Mutating an antibody Fv against KhpA

An arginine projects from a helix of KhpA, the bacterial RNA-binding protein that is the target here. The site around it takes in several lysines, a glycine-rich loop and neighbouring strands. All structures and binding effects below are inferred by computation, and none is measured.

Target sequence: MKELASYLAKNLVDAPDQVEVSSAEDEHSVRVTVRVADPDKGKIIGKQGKVIKAIRAVVGIAAAKSDRKVMLDLE

Starting Fv: VH: QVQLVQSGSELKKPGASVRISCKASGYTFTDYEINWVRQAPGQGLEWMGWISANDGELTYAQAFTGRFVFSLDTSVNTAYLQINSLEAGDTAVYYCAREDLLSPNGDVYWGQGTLVTVSS VL: QSALTQPPSASGSPGQSVTISCTGTSSDIGGGDYVSWYQQHPGSAPKLIIYEVSKRPSGVPDRFSGSKSGNTASLTVSGLQAEDEADYYCSSEAGDDATVFGGGTKLTVL

The two are predicted to dock like this:
């Protein structure tokens, strides 16, 4: 999940070197935290949140293959 | 902290106009859309539409195409709702709102609401 | 487009459970997992209590729970308390870029 989120974010921003992704797990869930440069936040969010919602959907499907639920935050 | 602070209540006569302001703070205003929601006295919530603070693109719900105008002033991080040719049926509380897109919870930051009363 | 259908009222005694229904169509409730529930006390803006059908925001007690089956979402409030007396609204994404609300349910604690 962390690596997939990192790959997606890095390919969507102007400053990929400033992308940082961390994760924390418990029994059945993963919290993934994505940080990007401040000028890139709008690119990760997208109009009406469509970009961040798509990222969450893709990462969520990958987590479901491991029988886990994911919560992905943007900082 | 994200805050949306709206202008004060208004008492108007039919046929007048009103402009409600919604001043945003605690976030990058131009990254998000502002939604407007109406709630008539004793009634449920009605989504009116949204305006993008990024580029001014907007959508009105069908019931609100005409007398209702969304606008922005990005220099003061403020969204506006103007209602022209006020009717008694426009009496309601009007909320501005912004979806919290930083977390997956779908939470919404609400303004405190602006009561508009239209009375002859 | 069309409002989601909720019962106009519901009631229960302190300590009991109450379930509020929210019925839509395959294009809203049945179309995805973006179903939310809001609590609104008189004179206040709505407060999110359930999102994505069944998830609770931080600070919302676990006596609030949500579910859906087909085109009907449900909010259950267990262990009713006096402060739960409020209006409750469901909402859903509805087609492209639209949001719809239910008509609201007034919950009375007897």
């Amino acid at each position: 999940m962390k690596e997939l989120a990192s790959y997606l974010a890095k390919n969507l921003v102007d400053a990929p070197d400033q992308v940082e992704v961390s994760s924390a797990e418990d029994e059945h869930s993963v919290r993934v935290t994505v940080r990007v440069a401040d000028p890139d936040k709008g690119k990760i969010i997208g109009k009406q949140g469509k970009v961040i919602k798509a990222i969450r959907a893709v990462v969520g499907i990958a987590a479901a293959k491991s029988d886990r639920k994911v919560m992905l935050d943007l900082e | 902290q994200v805050q949306l602070v709206q202008s004060g209540s208004e008492l108007k006569k039919p046929g007048a106009s009103v402009r409600i302001s919604c001043k945003a703070s605690g976030y990058t205003f131009t990254d998000y859309e502002i939604n407007w929601v109406r709630q008539a006295p004793g009634q449920g919530l009605e989504w009116m539409g949204w305006i993008s603070a990024n580029d001014g693109e907007l959508t009105y719900a069908q019931a609100f195409t005409g007398r209702f105008v969304f606008s922005l002033d990005t220099s003061v991080n403020t969204a506006y709702l103007q209602i022209n040719s006020l009717e008694a049926g426009d009496t309601a509380v009007y909320y501005c709102a912004r979806e919290d897109l930083l977390s997956p919870n779908g939470d919404v930051y609400w303004g405190q609401g602006t009561l508009v009363t239209v009375s002859s | 487009q069309s409002a989601l259908t909720q019962p106009p009222s519901a009631s229960g005694s302190p300590g009991q459970s109450v379930t509020i229904s929210c019925t839509g169509t395959s294009s809203d409730i049945g179309g995805g997992d973006y179903v939310s529930w809001y609590q609104q006390h008189p004179g206040s803006a709505p407060k999110l209590i359930i999102y994505e059908v069944s998830k609770r925001p931080s600070g919302v007690p676990d006596r609030f729970s949500g579910s859906k089956s087909g085109n009907t979402a449900s909010l259950t409030v267990s262990g009713l308390q006096a402060e739960d007396e409020a209006d409750y609204y469901c909402s859903s994404e509805a087609g492209d870029d639209a949001t719809v609300f239910g008509g609201g349910t007034k919950l009375t604690v007897l």

Binder residues are marked HC (heavy chain) or LC (light chain), and unmarked residues belong to the target. Numbering runs sequentially along each chain. Each design is made from the incumbent, the best design so far, and compared with it. The starting Fv is the first incumbent.

Design 1. The predicted binding call for HC D31L with LC D97M is essentially no change. In CDR-H1, HC Asp31 rests on Gly42, whereas the leucine packs on Lys41 and Ile45. In CDR-L3, LC Asp97 touches Gln48 and forms a salt bridge with Lys50; the methionine lies against Lys47 and Lys50. LC Glu93 picks up a bridge to Lys50 and HC Trp50 gains contact with Lys47, which may offset the lost charge pair. Neither mutation is kept.

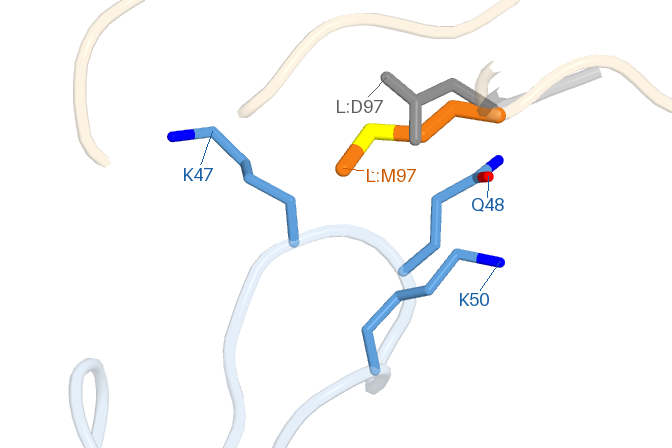
LC D97M beside Lys47, Gln48 and Lys50, with the old side chain gray, the new one orange and target residues blue, as in all close-ups. These views use one predicted model apiece and draw its polar contacts as dashes; the text follows the consensus of the predictions, so the two can differ.

Design 2. The predicted effect of HC E57K with HC S103G is much weaker binding. HC Glu57, in CDR-H2, pairs with Lys47 of the target loop, while HC Ser103, in CDR-H3, only grazes Arg56 and Asp73. The variant cannot be placed reliably on the target. Setting a lysine opposite a lysine plausibly hurts, but the glycine may also loosen CDR-H3. Both mutations are dropped.

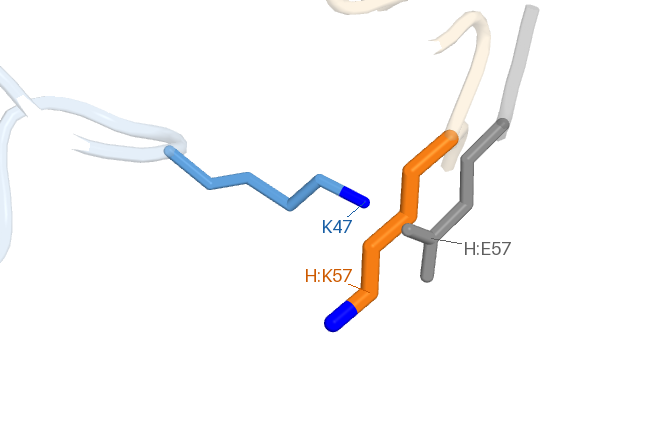
HC E57K overlaid on the earlier pose, next to Lys47.

Design 3. If HC E33N and HC L101M are applied, binding is predicted to fall sharply. HC Glu33, in CDR-H1, packs on Gln48 and hydrogen-bonds to its backbone. HC Leu101, in CDR-H3, sits on Ile45 and Gly49, with its own backbone bonded to Arg56. No dependable pose emerges, so the new contacts are unknown. A shorter, neutral side chain and a more flexible one may both hold this region less well. The incumbent stays.

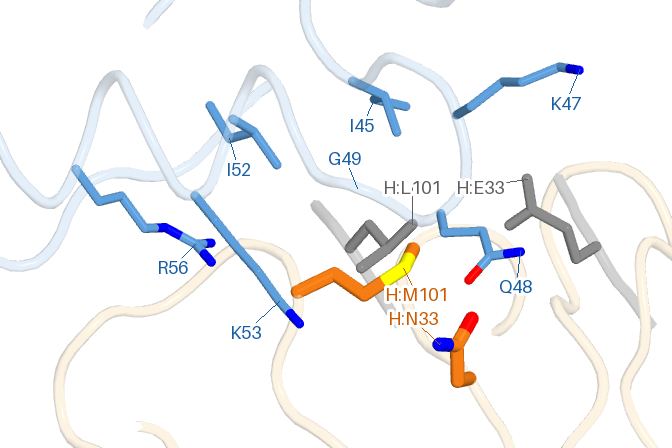
HC L101M and HC E33N with Ile45, Gln48, Gly49 and Arg56.

Design 4. Judged against the incumbent, HC E33V with HC L102V confers diminished predicted binding. HC Leu102 packs on Leu74 and makes main-chain hydrogen bonds to both that strand residue and Arg56. The variant's placement is uncertain, but valine has less reach than leucine, and at HC position 33 its side chain cannot hydrogen-bond to Gln48. Neither mutation is carried forward.

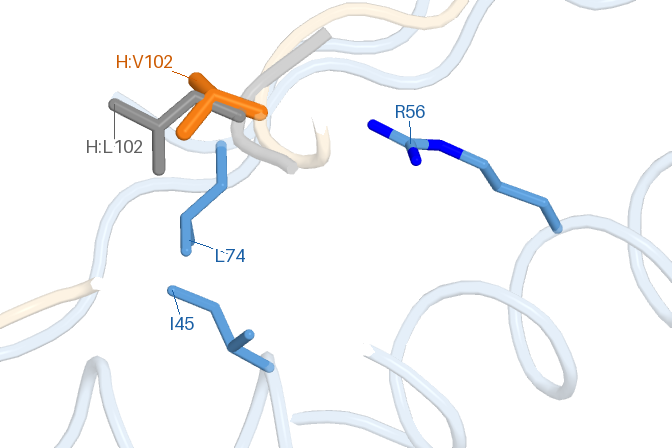
HC L102V near Ile45, Arg56 and Leu74.

Design 5. In silico, HC E33F with HC L102F should lower affinity greatly. The same positions now carry aromatic rings, and again there is no trustworthy pose. Phenylalanine cannot replace the hydrogen bond of HC Glu33, and it may be too bulky where HC Leu102 meets Leu74. The two effects cannot be separated, and the pair is discarded.

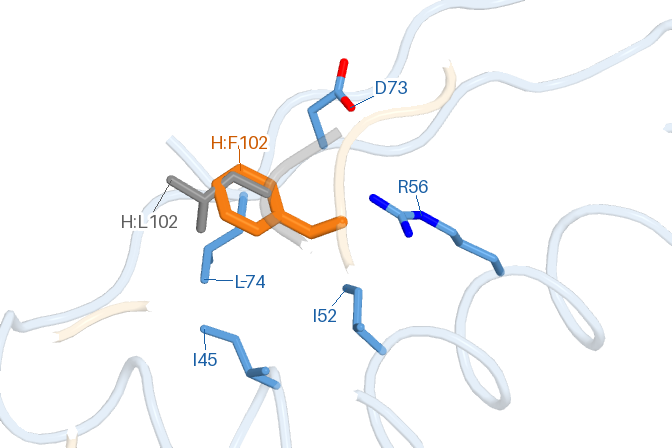
HC L102F among Ile45, Ile52, Arg56 and Leu74.

Design 6. The predicted affinity of the HC Y32M and HC D55Y variant comes out about even with the incumbent. HC Tyr32 packs on Ile45, while the methionine finds no lasting contact. In CDR-H2, HC Asp55 gives up its salt bridge with Lys47, but the tyrosine lies across Gly46 and Lys47 and hydrogen-bonds to the Gly42 backbone. The new contacts seem roughly to repay the lost ones. The incumbent is unchanged.

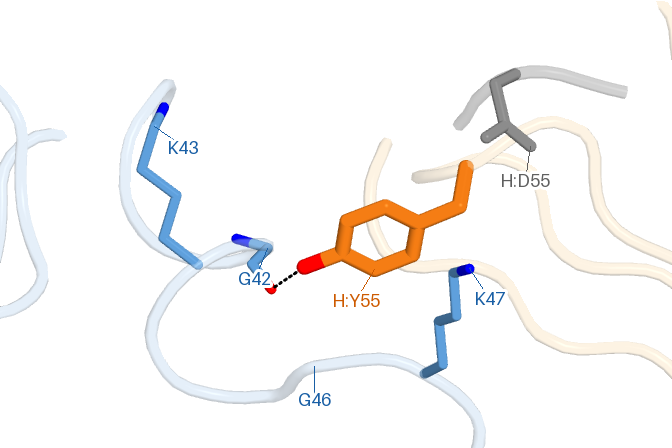
HC D55Y beside Gly42, Gly46 and Lys47.

Design 7. The computed binding call for HC L101E with HC S103Y is a loss. The leucine's nonpolar contact with Ile45 and Gly49 is offered to a carboxylate, and the small serine near Arg56 and Asp73 becomes a large ring. With no reliable pose, the cause is open, though even a basic site may not welcome an acid on its hydrophobic patch. Both mutations are set aside.

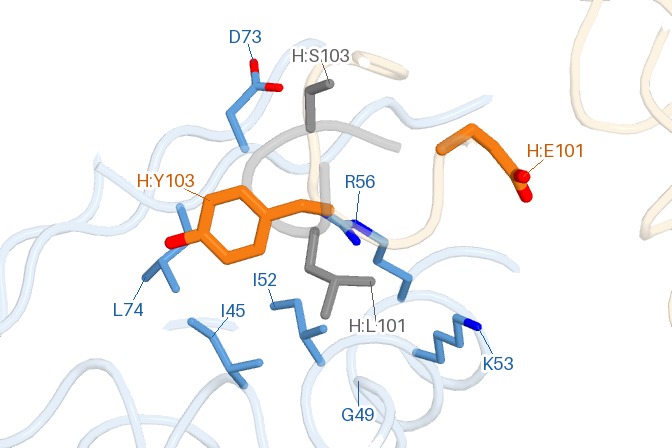
HC L101E and HC S103Y overlaid on the earlier pose, with Ile45, Gly49, Arg56 and Asp73.

Design 8. The expected effect of HC D31Y with HC P104E is binding that is neither stronger nor weaker. HC Tyr31 trades the contact with Gly42 for packing on Lys41 and Ile45 and a hydrogen bond to the Asp38 backbone. In CDR-H3, HC Glu104 keeps the proline's packing on Arg56 and Met71. It adds a salt bridge with Arg56, a hydrogen bond to the Leu72 backbone and another from its own backbone to Asp73. These richer contacts do not explain the flat result. The pair is not kept.

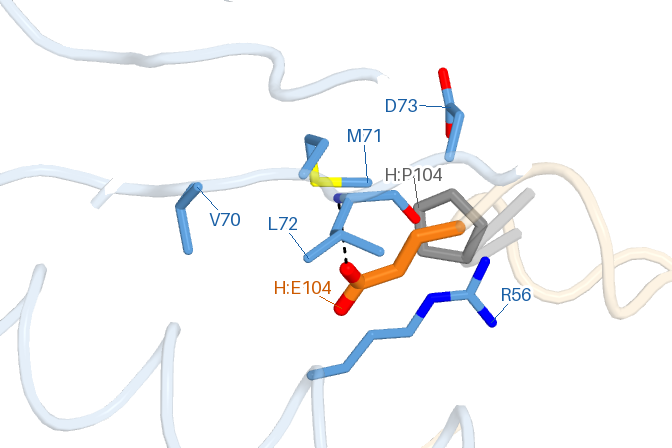
HC P104E with Arg56, Met71, Leu72 and Asp73.

Design 9. If HC F29Y and HC P104E are applied, binding is expected to go up. HC Glu104 again engages Arg56, Met71, Leu72 and Asp73, and unlike proline it offers both a charge and a backbone NH. HC position 29, in CDR-H1, makes no steady target contact with either ring, and HC Tyr32 loses Ile45. The glutamate is the visible change, but it brings no net gain in design 8, so its partner mutation appears to matter. This pair becomes the incumbent.

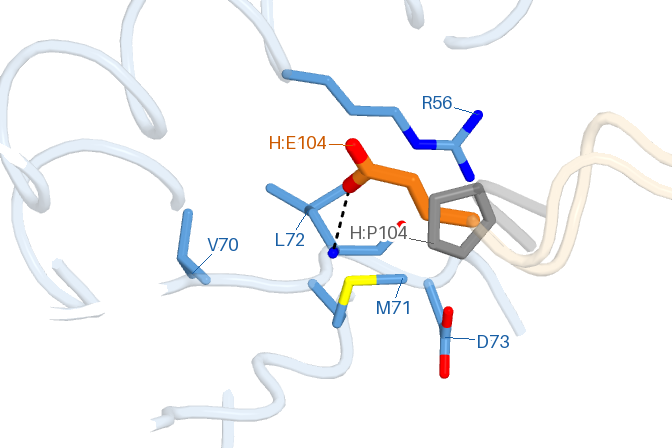
HC P104E facing Arg56 and the strand from Val70 to Asp73.

Design 10. Judged against the new incumbent, HC L101A with HC L102K confers greatly diminished predicted binding. The main-chain bonds to Arg56 and Leu74 survive, but HC Ala101 no longer reaches Ile45 or Gly49. HC Lys102 still packs on Leu74, yet brings its positive charge close to Lys41. Lost packing and repulsion probably outweigh the intact backbone pairing. Both mutations are dropped.

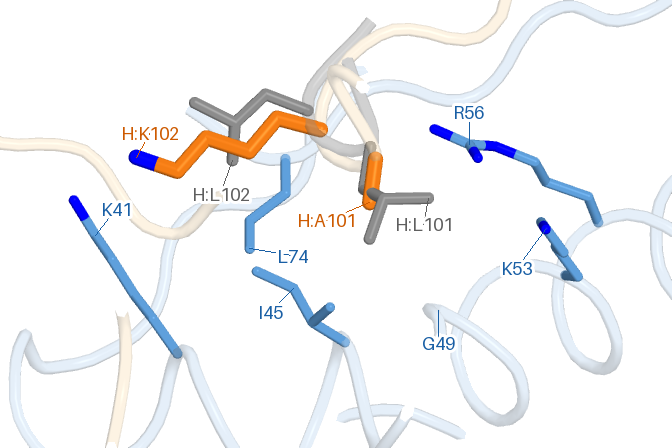
HC L102K and HC L101A with Lys41, Ile45, Gly49, Arg56 and Leu74.

Design 11. In silico, HC D31L with HC S103G should lower affinity. In this incumbent, HC Asp31 packs on Gly42 and hydrogen-bonds to its backbone; the leucine makes no stable contact, although HC Tyr32 regains Ile45. HC Gly103 brushes Arg56 and Asp73 just as serine does. Since HC D31L is part of the neutral design 1, the cost may come from the changed background or from a more flexible CDR-H3. The incumbent stays.

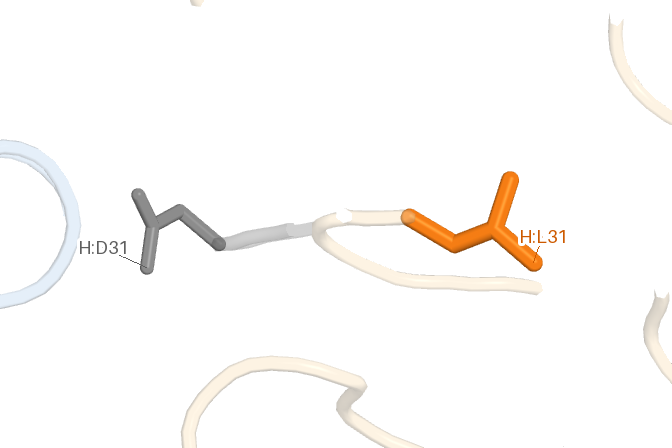
HC D31L, with no target residue near enough to draw.

Design 12. The predicted affinity of the HC E99G and HC E104M variant comes out far behind the incumbent. Both mutations remove a CDR-H3 acid: HC Glu99 bridges to Lys53, and HC Glu104 to Arg56. The binder takes a different pose, in which the glycine has no steady contact and the methionine leaves the strand for Gly49, Ile52 and Lys53, with a backbone bond to Arg56. The acids may together fix the loop's position against the basic helix. Neither mutation is kept.

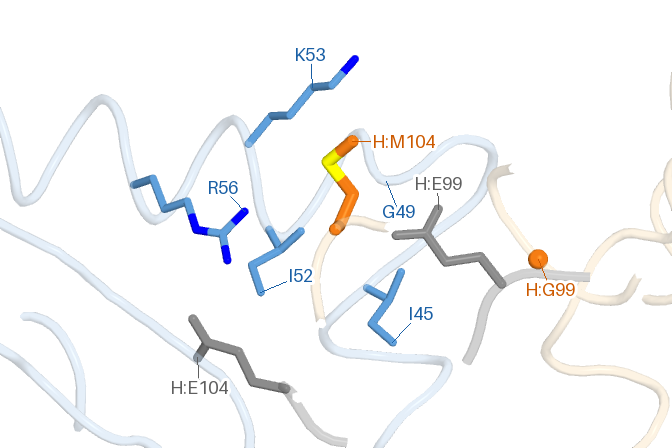
HC E104M and HC E99G with Gly49, Ile52, Lys53 and Arg56.

Design 13. The computed binding call for HC S103G with LC Y34F is a large loss. HC Gly103 still only skims Arg56 and Asp73, and now Leu72 as well. In CDR-L1, LC Tyr34 packs on Lys53, a contact that phenylalanine does not hold. The hydroxyl may help seat the ring, and the serine may steady CDR-H3, but such small contact changes hardly account for the size of the drop. The pair is discarded.

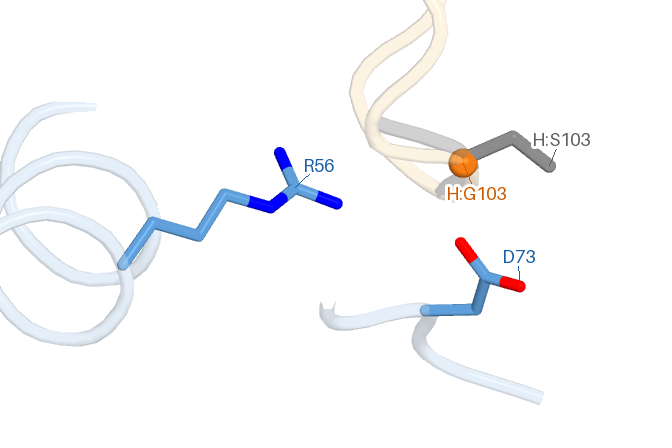
HC S103G beside Arg56 and Asp73.

Design 14. The predicted effect of HC L101F with HC E104D is stronger binding. HC Phe101 keeps Ile45, Gly49 and the backbone bond to Arg56, and extends to Gln48 and Lys53. HC Asp104 retains the glutamate's salt bridge, hydrogen bonds and packing, and also packs on Leu72. LC Asp97 loses touch with Gln48. A flat ring plausibly suits the surface left open by a glycine, and the shorter acid may fit the strand more closely. Both mutations pass into the new incumbent.

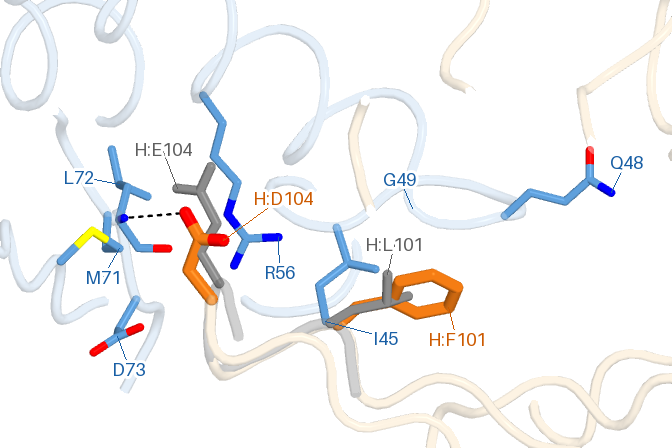
HC E104D and HC L101F with Ile45, Gln48, Gly49, Arg56, Met71 and Leu72.

Design 15. If HC D55T and HC D104E are applied, binding is predicted to go down. HC Thr55 loses the salt bridge with Lys47 and, unlike the tyrosine of design 6, supplies nothing in its place. HC Glu104 keeps the polar contacts but gives up packing on Leu72. Either loss could contribute, and both aspartates stay.

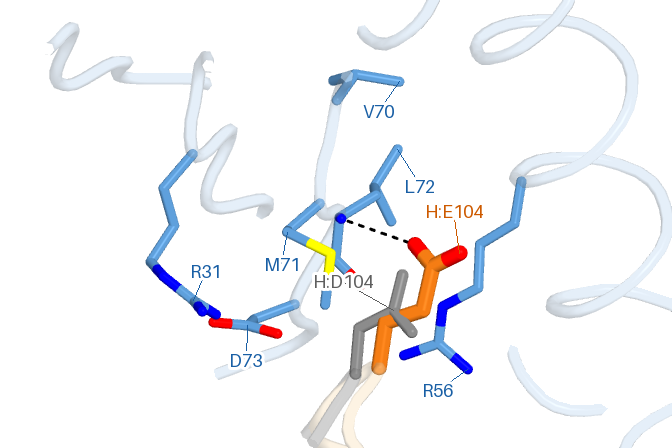
HC D104E with Arg56, Met71, Leu72 and Asp73.

Design 16. Judged against the incumbent, HC E33N with HC W50T confers diminished predicted binding. HC Asn33 preserves the hydrogen bond to the Gln48 backbone, but in CDR-H2 the threonine scarcely reaches the glutamine on which HC Trp50 packs. HC Phe101 also loses Lys53. New contacts from HC Asp31 to Ile45, HC Thr59 to Gln48 and HC Asp104 to Arg31 apparently fail to make up for the lost packing or negative charge. Both mutations are dropped.

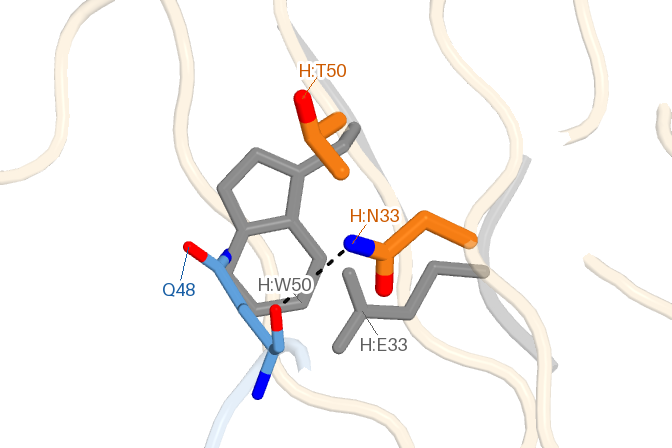
HC E33N and HC W50T around Gln48.

Design 17. In silico, HC Y29F with HC E33Y should lower affinity greatly. HC Tyr29 packs on Lys41 in this incumbent, and phenylalanine loses that contact. HC Tyr33 lies against Lys47 and Gln48 but lacks the glutamate's bond to the Gln48 backbone. HC Trp50 gains a hydrogen bond to Gln48 and HC Leu102 touches Ile45, seemingly too little to compensate. The incumbent stays.

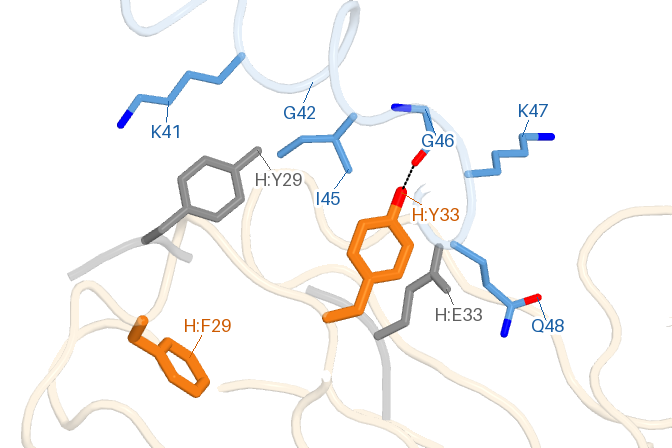
HC E33Y and HC Y29F with Lys41, Lys47 and Gln48.

The best design overall is design 14, which differs from the start by HC F29Y, HC L101F and HC P104D. It is predicted to bind far better than the starting Fv, with moderate confidence in the modelled interface.

Final Fv: VH: QVQLVQSGSELKKPGASVRISCKASGYTYTDYEINWVRQAPGQGLEWMGWISANDGELTYAQAFTGRFVFSLDTSVNTAYLQINSLEAGDTAVYYCAREDFLSDNGDVYWGQGTLVTVSS VL: QSALTQPPSASGSPGQSVTISCTGTSSDIGGGDYVSWYQQHPGSAPKLIIYEVSKRPSGVPDRFSGSKSGNTASLTVSGLQAEDEADYYCSSEAGDDATVFGGGTKLTVL

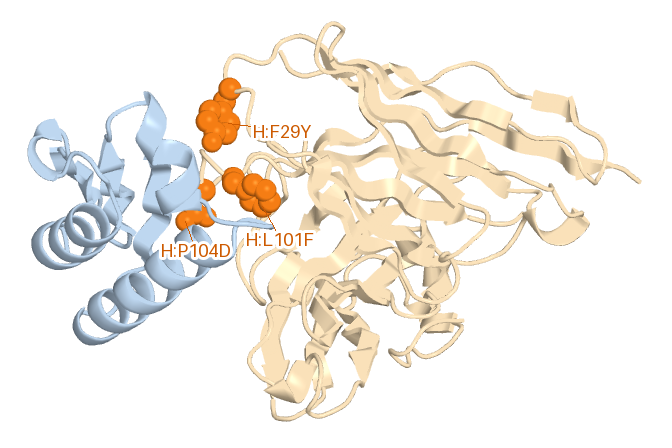
The final complex, with the target pale blue, the binder pale orange and side chains that differ from the start as orange spheres.

The predictions favor a CDR-H3 that spans helix and strand, though every mutation is tested in a pair and single-position preferences remain inferences. They favor an aromatic ring at HC 101 over Ile45 and Gly49, leucine at HC 102 against Leu74, and a short acid at HC 104 that pairs with Arg56 and bonds to the strand. Serine at HC 103 is best retained despite its faint contacts, and HC Asn105 adds a hydrogen bond to Arg31.

Around this core, the favored design meets lysines with acids: HC Asp55 and HC Glu57 at Lys47, HC Glu99 at Lys53 and LC Asp97 at Lys50. Gln48 is held by HC Glu33 and HC Trp50, and every design that replaces that glutamate is predicted to bind worse. HC Tyr29 and LC Tyr34 pack on Lys41 and Lys53. HC 55 and LC 97 seem able to give up their charge when other contacts compensate.

The predictions argue against placing lysine near the target's lysines, removing the CDR-H3 acids together, putting a small or charged side chain at HC 101, introducing glycine at HC 103, and cutting back the ring at HC 50.